The target is the ribosome-associated translation inhibitor RaiA from the Patescibacteria group. Its binding site lies mainly across β-strands, with smaller contributions from loops and a helix.

Target sequence: MHVDIKTKGIELTEAIRSAVEQRLAKLESELERFGTAVSLEAVVGKTTEHHNKGPFFRAELRVGLPGKFVYAEAEDEDLYVAIREAKDRARRQILDYKSKFDDQTRVTNNQSSLELLHDQETHSEEF

The binder is a nanobody (VHH) with the starting sequence: DVQLVESGGGLVQAGGSLRLSCAASGFTFSDSLMYWGRQAPGKGREWVSFISSYWGNTAYASSVKGRFTISRDNAKNTLYLQMNNLKPEDTALYYCAKMDFHGEDSSESWGQGTQVTVSS

Predicted structure:
Amino acid sequence: MHVDIKTKGIELTEAIRSAVEQRLAKLESELERFGTAVSLEAVVGKTTEHHNKGPFFRAELRVGLPGKFVYAEAEDEDLYVAIREAKDRARRQILDYKSKFDDQTRVTNNQSSLELLHDQETHSEEF
Amino acid sequence: DVQLVESGGGLVQAGGSLRLSCAASGFTFSDSLMYWGRQAPGKGREWVSFISSYWGNTAYASSVKGRFTISRDNAKNTLYLQMNNLKPEDTALYYCAKMDFHGEDSSESWGQGTQVTVSS
């Protein structure tokens, strides 16, 4: 899976690309189980259309999932904080989707997958 | 209070085009996150295209990228989906949806849909 990255009002530097990819790496890994129809796109940039309130930044994340579209956004004076907060908000929605996805897969005989998910979720509270 | 009314569906030959409209009322359209979804007979719902409010950025499902174009007219409170090079697998009930975010939770309001049928 590849993260599509767009920018608004800033250049997509190698530093920004790397920082976005690094912060989204775990999320991207968690999305792989939902198949090849999954998409992950990030838009990062400045918020100041018609407002000069200082250097505010915004991050938008868009995750296309089977039967679900996830959107999250955050703003901060620090671009990388905005990215992290948007990622955390998206991840919470994806965890909720993951629980509902497992319940809705009864017609696909995913009993083995459910057992694997339980094993994954017994790790410490690091997440 | 939220009302979404889709129109512009119909029967079309493969390779043809249709433009769907979604008339919105009961909320501040210009601030709203909007998308099109569809549901084919005997299948689950799938998202088709999304348009953000702040930057107006668009996203497309891989099955329609390059063929469909989402747009909005905030002065008319109307969402559009231009569908080109239609295929029989595009046959579905198409609905527009408004996404609401309240903290970390999201909810959707959606219309009744408009039928698109693509014959070969």
């Amino acid at each position: 899976m590849h993260v599509d990255i767009k920018t608004k009002g800033i250049e997509l530097t190698e530093a920004i690309r790397s920082a976005v990819e690094q912060r989204l790496a775990k999320l991207e890994s968690e999305l792989e189980r939902f198949g090849t129809a999954v998409s992950l796109e990030a838009v990062v940039g400045k918020t100041t259309e018609h407002h000069n309130k200082g250097p505010f930044f915004r991050a938008e994340l868009r995750v296309g999932l089977p039967g679900k579209f996830v959107y999250a956004e955050a703003e901060d004076e620090d671009l990388y904080v905005a990215i992290r907060e948007a990622k955390d908000r998206a991840r919470r929605q994806i965890l909720d989707y993951k629980s509902k996805f497992d319940d809705q897969t009864r017609v696909t005989n995913n009993q083995s997958s459910l057992e694997l998910l339980h094993d994954q979720e017994t790790h410490s509270e690091e997440f | 209070d939220v009302q979404l009314v889709e129109s512009g569906g119909g029967l079309v030959q493969a390779g043809g085009s249709l433009r769907l409209s979604c008339a919105a009322s009961g909320f501040t359209f210009s601030d709203s996150l909007m998308y099109w979804g569809r549901q084919a007979p005997g299948k689950g719902r799938e998202w088709v295209s999304f348009i953000s409010s702040y930057w107006g950025n668009t996203a497309y499902a891989s099955s329609v990228k390059g063929r469909f174009t989402i747009s909005r007219d905030n002065a008319k409170n109307t969402l559009y989906l231009q569908m080109n090079n239609l295929k029989p697998e595009d046959t579905a009930l198409y609905y527009c949806a408004k996404m609401d975010f309240h903290g970390e939770d999201s909810s959707e309001s959606w219309g009744q849909g408009t039928q698109v049928t693509v014959s070969s």

Residues are numbered sequentially along each chain, without an antibody numbering scheme. All structures and effects on binding described here are computed, and none has been tested experimentally. Each candidate is made from, and compared with, the parent sequence, meaning the best design up to that point.

## Candidate 1: position 33

The first mutation puts asparagine in place of Leu33, a CDR1 residue that rests against target Tyr71. This binder should bind the target more avidly than the parent sequence, and Asn33 is carried forward.

Asn33 still meets target Tyr71, now joined by binder Ser52. Binder Trp47 trades target Gly64 for Lys68, while binder Asn57 and Met99 lose target Lys8 and Phe69, respectively. A compact amide may fit beside the tyrosine better than leucine does, although these mixed changes leave the cause uncertain.

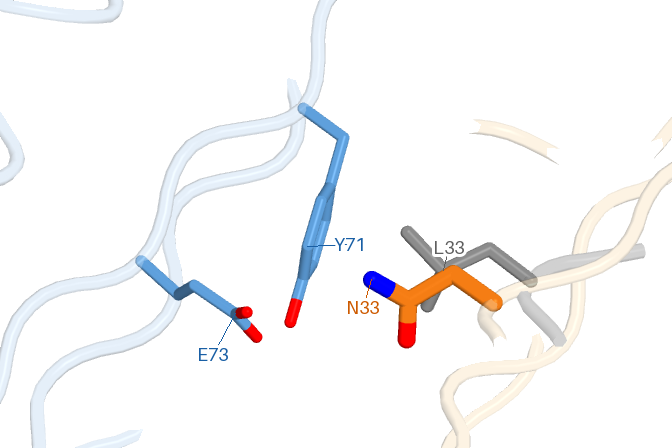
Asparagine (orange) in place of binder Leu33 (gray), with target Tyr71 and Glu73 in blue. These views use one predicted model apiece and draw its polar contacts as dashes; only those that persist from model to model count as bonds in the text.

## Candidate 2: position 54

This candidate has glutamate in place of Tyr54, which lies in CDR2 against target Thr47 and Arg58. The prediction is that binding deteriorates relative to the parent sequence.

The binder shifts, and Glu54 keeps target Arg58, loses Thr47 and sits close to target Glu75. Repulsion between the two carboxylates plausibly adds to the cost of removing the ring.

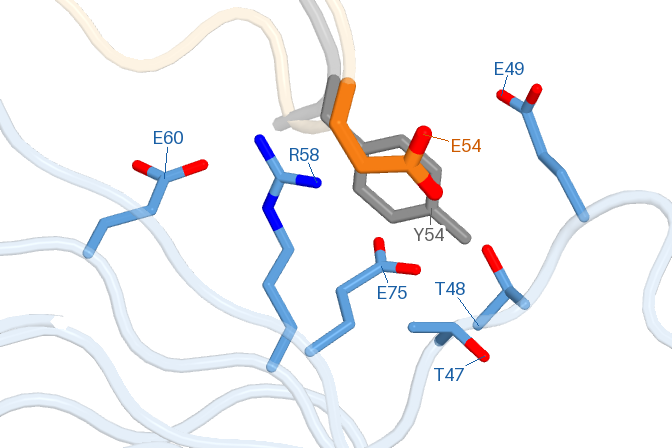
Glutamate in place of binder Tyr54, with target Thr47, Arg58 and Glu75.

## Candidate 3: position 55

Glycine is introduced in place of Trp55, a CDR2 residue that spans target Lys8, Val43, Val44, Gly45, Arg58 and Glu60. Carrying this mutation, the binder is predicted to bind far worse than the parent sequence.

The complex cannot be modeled reliably. Glycine presumably leaves bare the strand surface that the indole covers, and it may also loosen the loop.

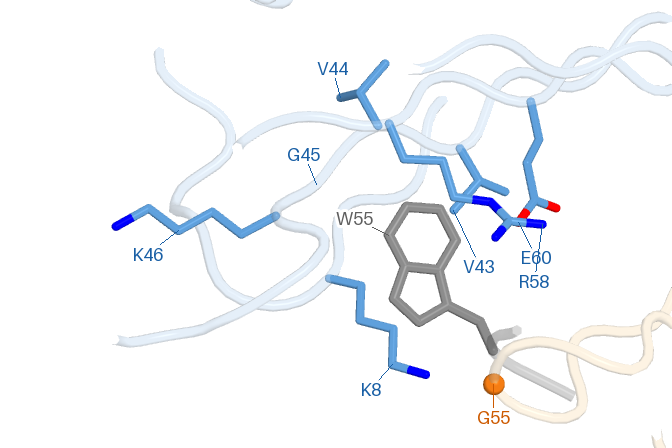
Glycine in place of binder Trp55, with target Lys8, Val43, Gly45, Arg58 and Glu60.

## Candidate 4: position 50

Tyrosine in place of Phe50 adds a hydroxyl to a CDR2 ring that contacts target Phe69 and Tyr71. In the computed comparison with the parent sequence, binding is worsened.

Tyr50 retains both aromatic partners and reaches target Arg62. Binder Asn57 and Ser106 gain contacts, but binder Trp47, Ser52 and Tyr54 lose target Lys68, Tyr71 and Thr47, respectively. Accommodating the hydroxyl may disturb the neighboring side chains.

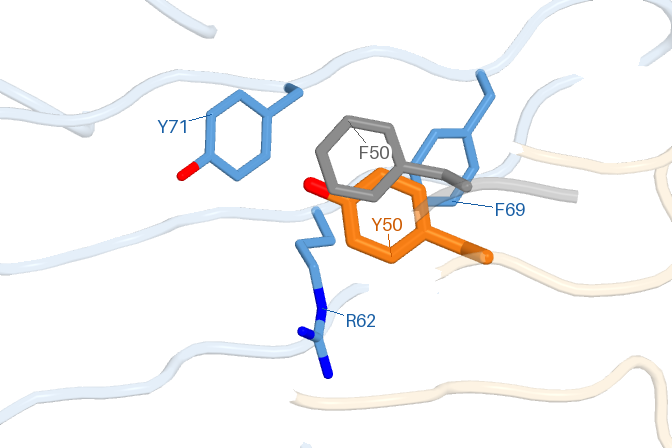
Tyrosine in place of binder Phe50, with target Arg62, Phe69 and Tyr71.

## Candidate 5: position 55

Here tyrosine stands in place of Trp55, whose indole covers target Val43 through Gly45 along with Lys8, Arg58 and Glu60. The resulting binder should bind less avidly than the parent sequence.

Tyr55 keeps most of these partners but no longer reaches target Val44 or Gly45. Binder Thr58 loses its backbone hydrogen bond to target Arg62, while binder Asn57 picks up target Lys8 and Arg62. The smaller ring appears to fill only part of the space.

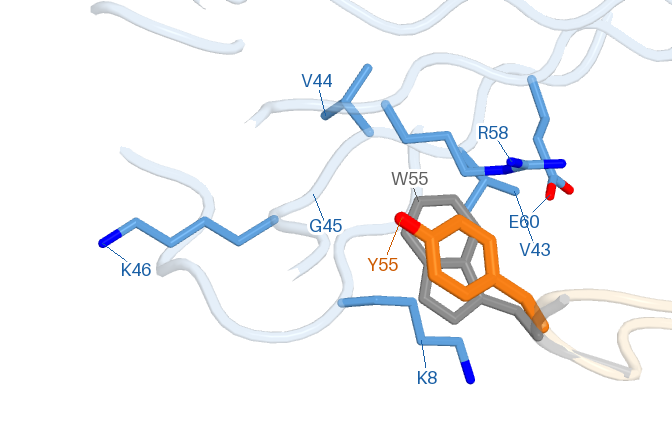
Tyrosine in place of binder Trp55, with target Lys8, Val43, Val44, Gly45 and Arg58.

## Candidate 6: position 52

The mutation is histidine in place of Ser52, a CDR2 residue that hydrogen-bonds to target Glu60 and touches target Tyr71. The expectation is that binding deteriorates sharply from that of the parent sequence.

No dependable binding geometry emerges. The imidazole is probably too bulky for a space suited to a short hydroxyl side chain, and the hydrogen bond may be lost as well.

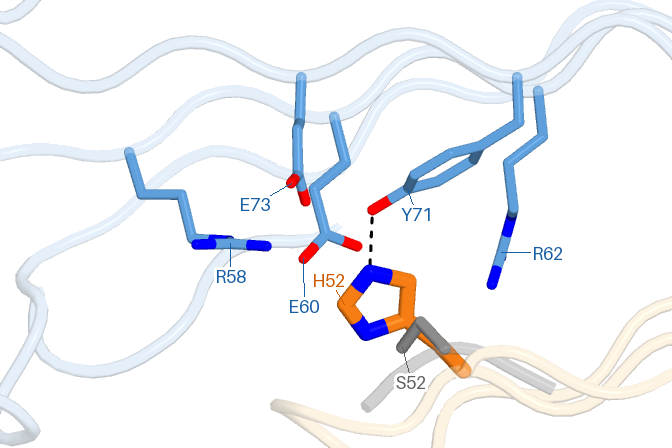
Histidine in place of binder Ser52, with target Glu60, Arg62 and Tyr71.

## Candidate 7: position 54

Aspartate in place of Tyr54 exchanges the ring lying on target Thr47 and Arg58 for a short acidic side chain. With this mutation, the binder is predicted to bind far worse than the parent sequence.

Its placement is too uncertain for contacts to be assigned. Aspartate offers little packing surface, and its charge may be unwelcome near target Glu75, as proposed for glutamate.

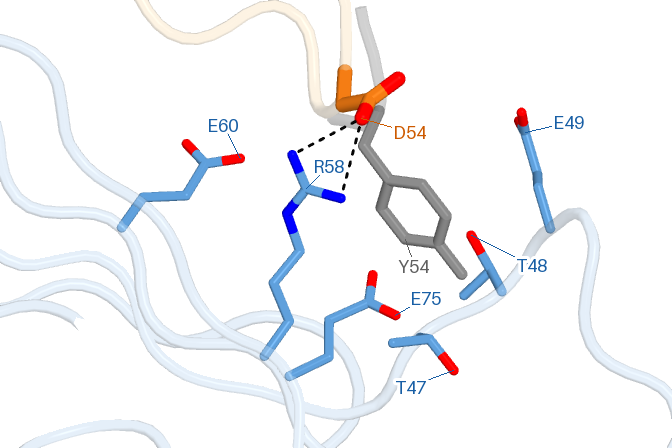
Aspartate in place of binder Tyr54, with target Thr47, Glu49, Arg58, Glu60 and Glu75.

## Candidate 8: position 54

Asparagine in place of Tyr54 presents a neutral amide where the ring meets target Thr47 and Arg58. Modeled binding is weakened relative to the parent sequence.

Asn54 holds target Arg58 but not Thr47, and binder Met99 regains target Phe69. Because this side chain is uncharged, repulsion alone seems unable to explain the results here, and the ring itself probably matters.

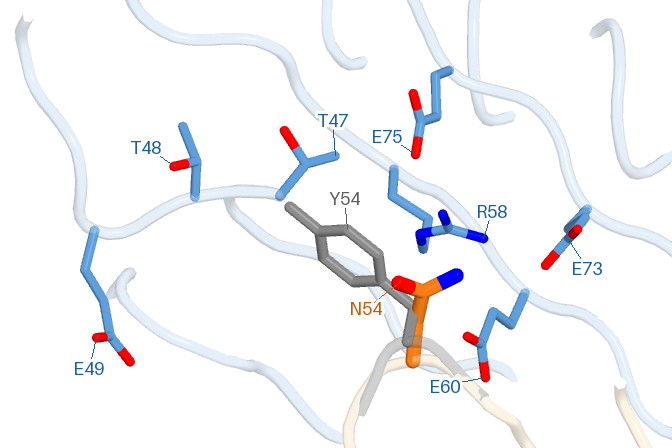
Asparagine in place of binder Tyr54, with target Thr47, Arg58 and Glu75.

## Candidate 9: position 54

With leucine in place of Tyr54, a branched aliphatic group replaces the aromatic partner of target Thr47 and Arg58. This binder should engage the target less avidly than the parent sequence.

Leu54 preserves both contacts, although binder Trp47 loses target Lys68. The contacts explain little of the difference, but the flat ring and hydroxyl of tyrosine may suit these polar neighbors better than a purely hydrophobic group.

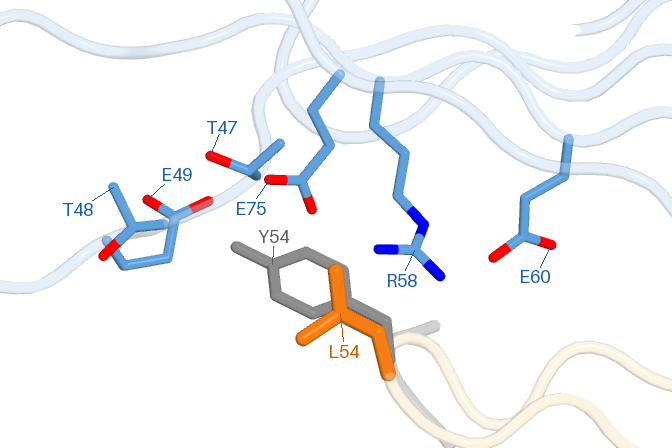
Leucine in place of binder Tyr54, with target Thr47, Thr48 and Arg58.

## Candidate 10: position 55

This candidate carries arginine in place of Trp55, whose target partners include Val43 and the charged Lys8, Arg58 and Glu60. Predicted binding falls far below that of the parent sequence.

The binder cannot be positioned with confidence. Although arginine could in principle pair with target Glu60, it lacks the broad indole surface and would likely bring positive charge close to target Lys8 and Arg58.

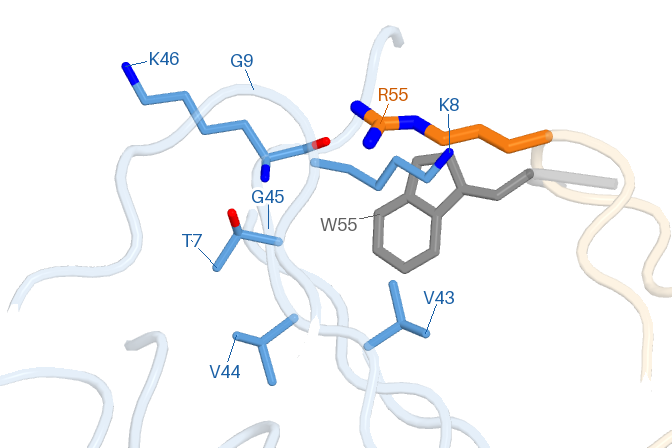
Arginine in place of binder Trp55, with the variant overlaid on the parent's pose near target Lys8, Val43, Val44 and Gly45.

## Candidate 11: position 50

Isoleucine is set in place of Phe50, the ring that sits against target Phe69 and Tyr71. Carrying it, the binder is expected to bind worse than the parent sequence.

Ile50 reaches only target Phe69. Binder Asn57 recovers its hydrogen bond to target Lys8, while binder Trp47 parts from target Lys68. The shorter, branched side chain seems unable to bridge the two target rings.

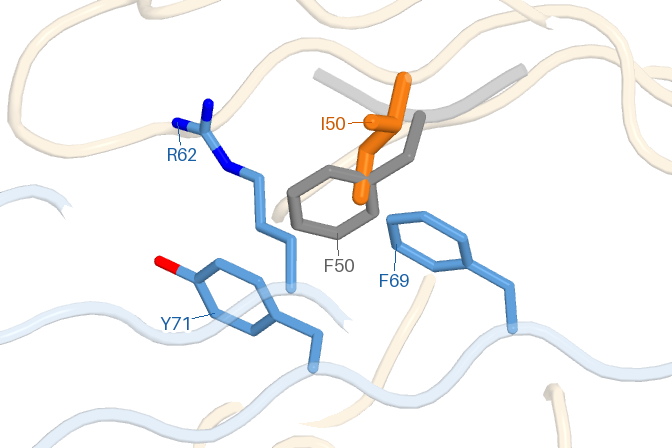
Isoleucine in place of binder Phe50, with target Arg62, Phe69 and Tyr71.

## Candidate 12: position 104

Arginine in place of Glu104 reverses the charge of a CDR3 residue that lies against target Arg92 and forms a salt bridge with it. Computed binding is improved over the parent sequence, and Arg104 is carried forward with Asn33.

The salt bridge disappears, and Arg104 only grazes target Gln93, so its own contacts do not explain the gain. Binder Trp47, Asn57 and Met99 gain target Gly64, Val43 and Phe69, respectively, while binder Ser52 loses target Tyr71. Releasing the salt bridge may let the binder settle more closely onto the strands.

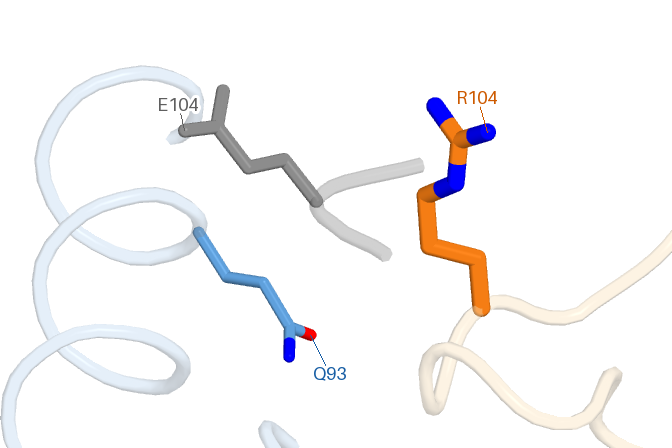
Arginine in place of binder Glu104, with the previous binder overlaid on the new pose beside target Gln93.

## Candidate 13: position 55

Leucine in place of Trp55 puts an aliphatic side chain where the indole contacts target Lys8, Val43 through Gly45, Arg58 and Glu60. This binder should bind far less avidly than the parent sequence.

No trustworthy arrangement of the complex is obtained. Together with the milder penalty for tyrosine, the result suggests that this position needs a broad aromatic face and that hydrophobicity is not enough.

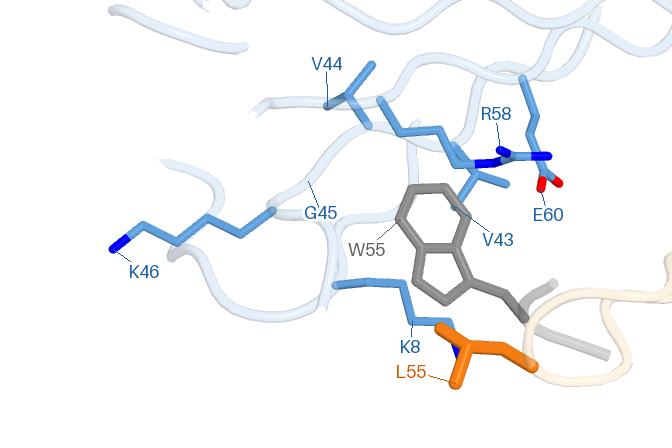
Leucine in place of binder Trp55, with the variant overlaid on the parent's pose near target Lys8, Val43, Arg58 and Glu60.

## Candidate 14: position 57

The mutation is serine in place of Asn57, a CDR2 residue that hydrogen-bonds to target Lys8 and touches target Val43. The prediction is that binding improves on the parent sequence, and Ser57 is retained.

Ser57 hydrogen-bonds instead to target Glu60 and Arg62, while binder Trp47 loses target Lys68. A small hydroxyl can both donate and accept hydrogen bonds, which probably suits this neighboring pair of acidic and basic residues.

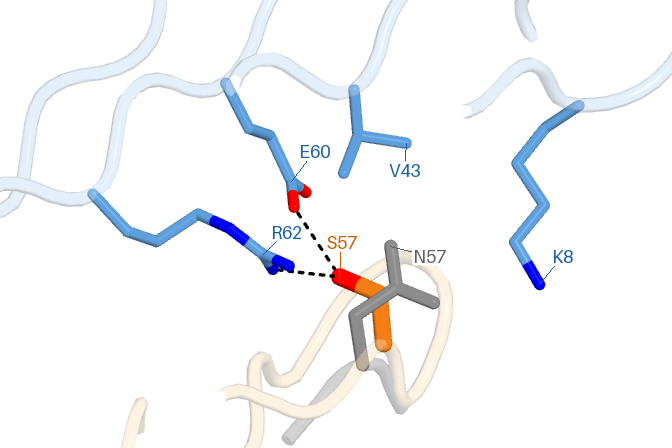
Serine in place of binder Asn57, with target Lys8, Val43, Glu60 and Arg62.

## Candidate 15: position 50

Tryptophan in place of Phe50 enlarges a ring that now contacts target Arg62, Phe69 and Tyr71. With this mutation, the binder is predicted to bind far worse than the parent sequence.

Trp50 keeps the same partners, but binder Ser57 loses its hydrogen bond to target Glu60. Crowding by the larger ring is a plausible cause, although the contacts do not fully account for so large a drop.

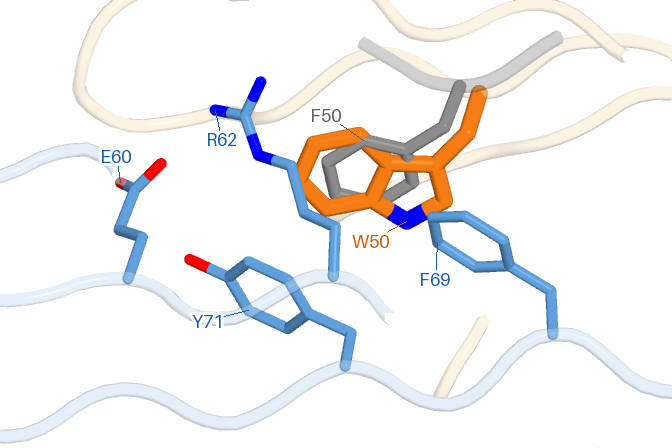
Tryptophan in place of binder Phe50, with target Glu60, Arg62, Phe69 and Tyr71.

## Final design and target preferences

The best design overall is candidate 14, with asparagine in place of Leu33, serine in place of Asn57 and arginine in place of Glu104. It is predicted to bind far better than the starting design, and its interface is modeled with moderate confidence.

Final sequence: DVQLVESGGGLVQAGGSLRLSCAASGFTFSDSNMYWGRQAPGKGREWVSFISSYWGSTAYASSVKGRFTISRDNAKNTLYLQMNNLKPEDTALYYCAKMDFHGRDSSESWGQGTQVTVSS

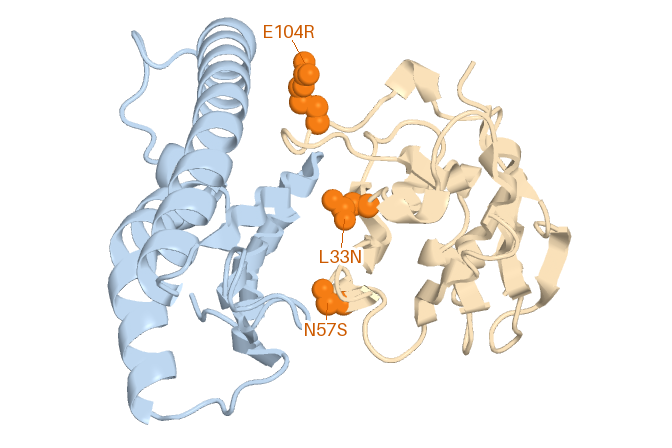
The final complex, with the target in pale blue, the binder in pale orange and the side chains that differ from the start as orange spheres.

The predictions favor an interface carried by aromatic CDR2 residues. Tryptophan at binder position 55 covers the strand surface around target Val43 through Gly45. Tyrosine at 54 lies on target Thr47 and Arg58 and, in the final model, hydrogen-bonds to the backbone of target Thr48. Phenylalanine at 50 fits against target Arg62, Phe69 and Tyr71.

Around these rings, the predictions favor small polar side chains: serine at 52 and 57 near target Glu60, and asparagine at 33 beside target Tyr71. At 104, arginine is preferred to glutamate despite making little contact. Binder Trp47, Thr58 and Ala59 add further contacts, and binder Lys65 forms a salt bridge with target Glu41, but no candidate tests these positions.

The changes that the predictions advise against are smaller or nonaromatic residues at 55, histidine and probably similar bulk at 52, and loss of the ring at 54, particularly to aspartate. At 50, both larger rings and a shorter branched side chain are disfavored, tryptophan most strongly.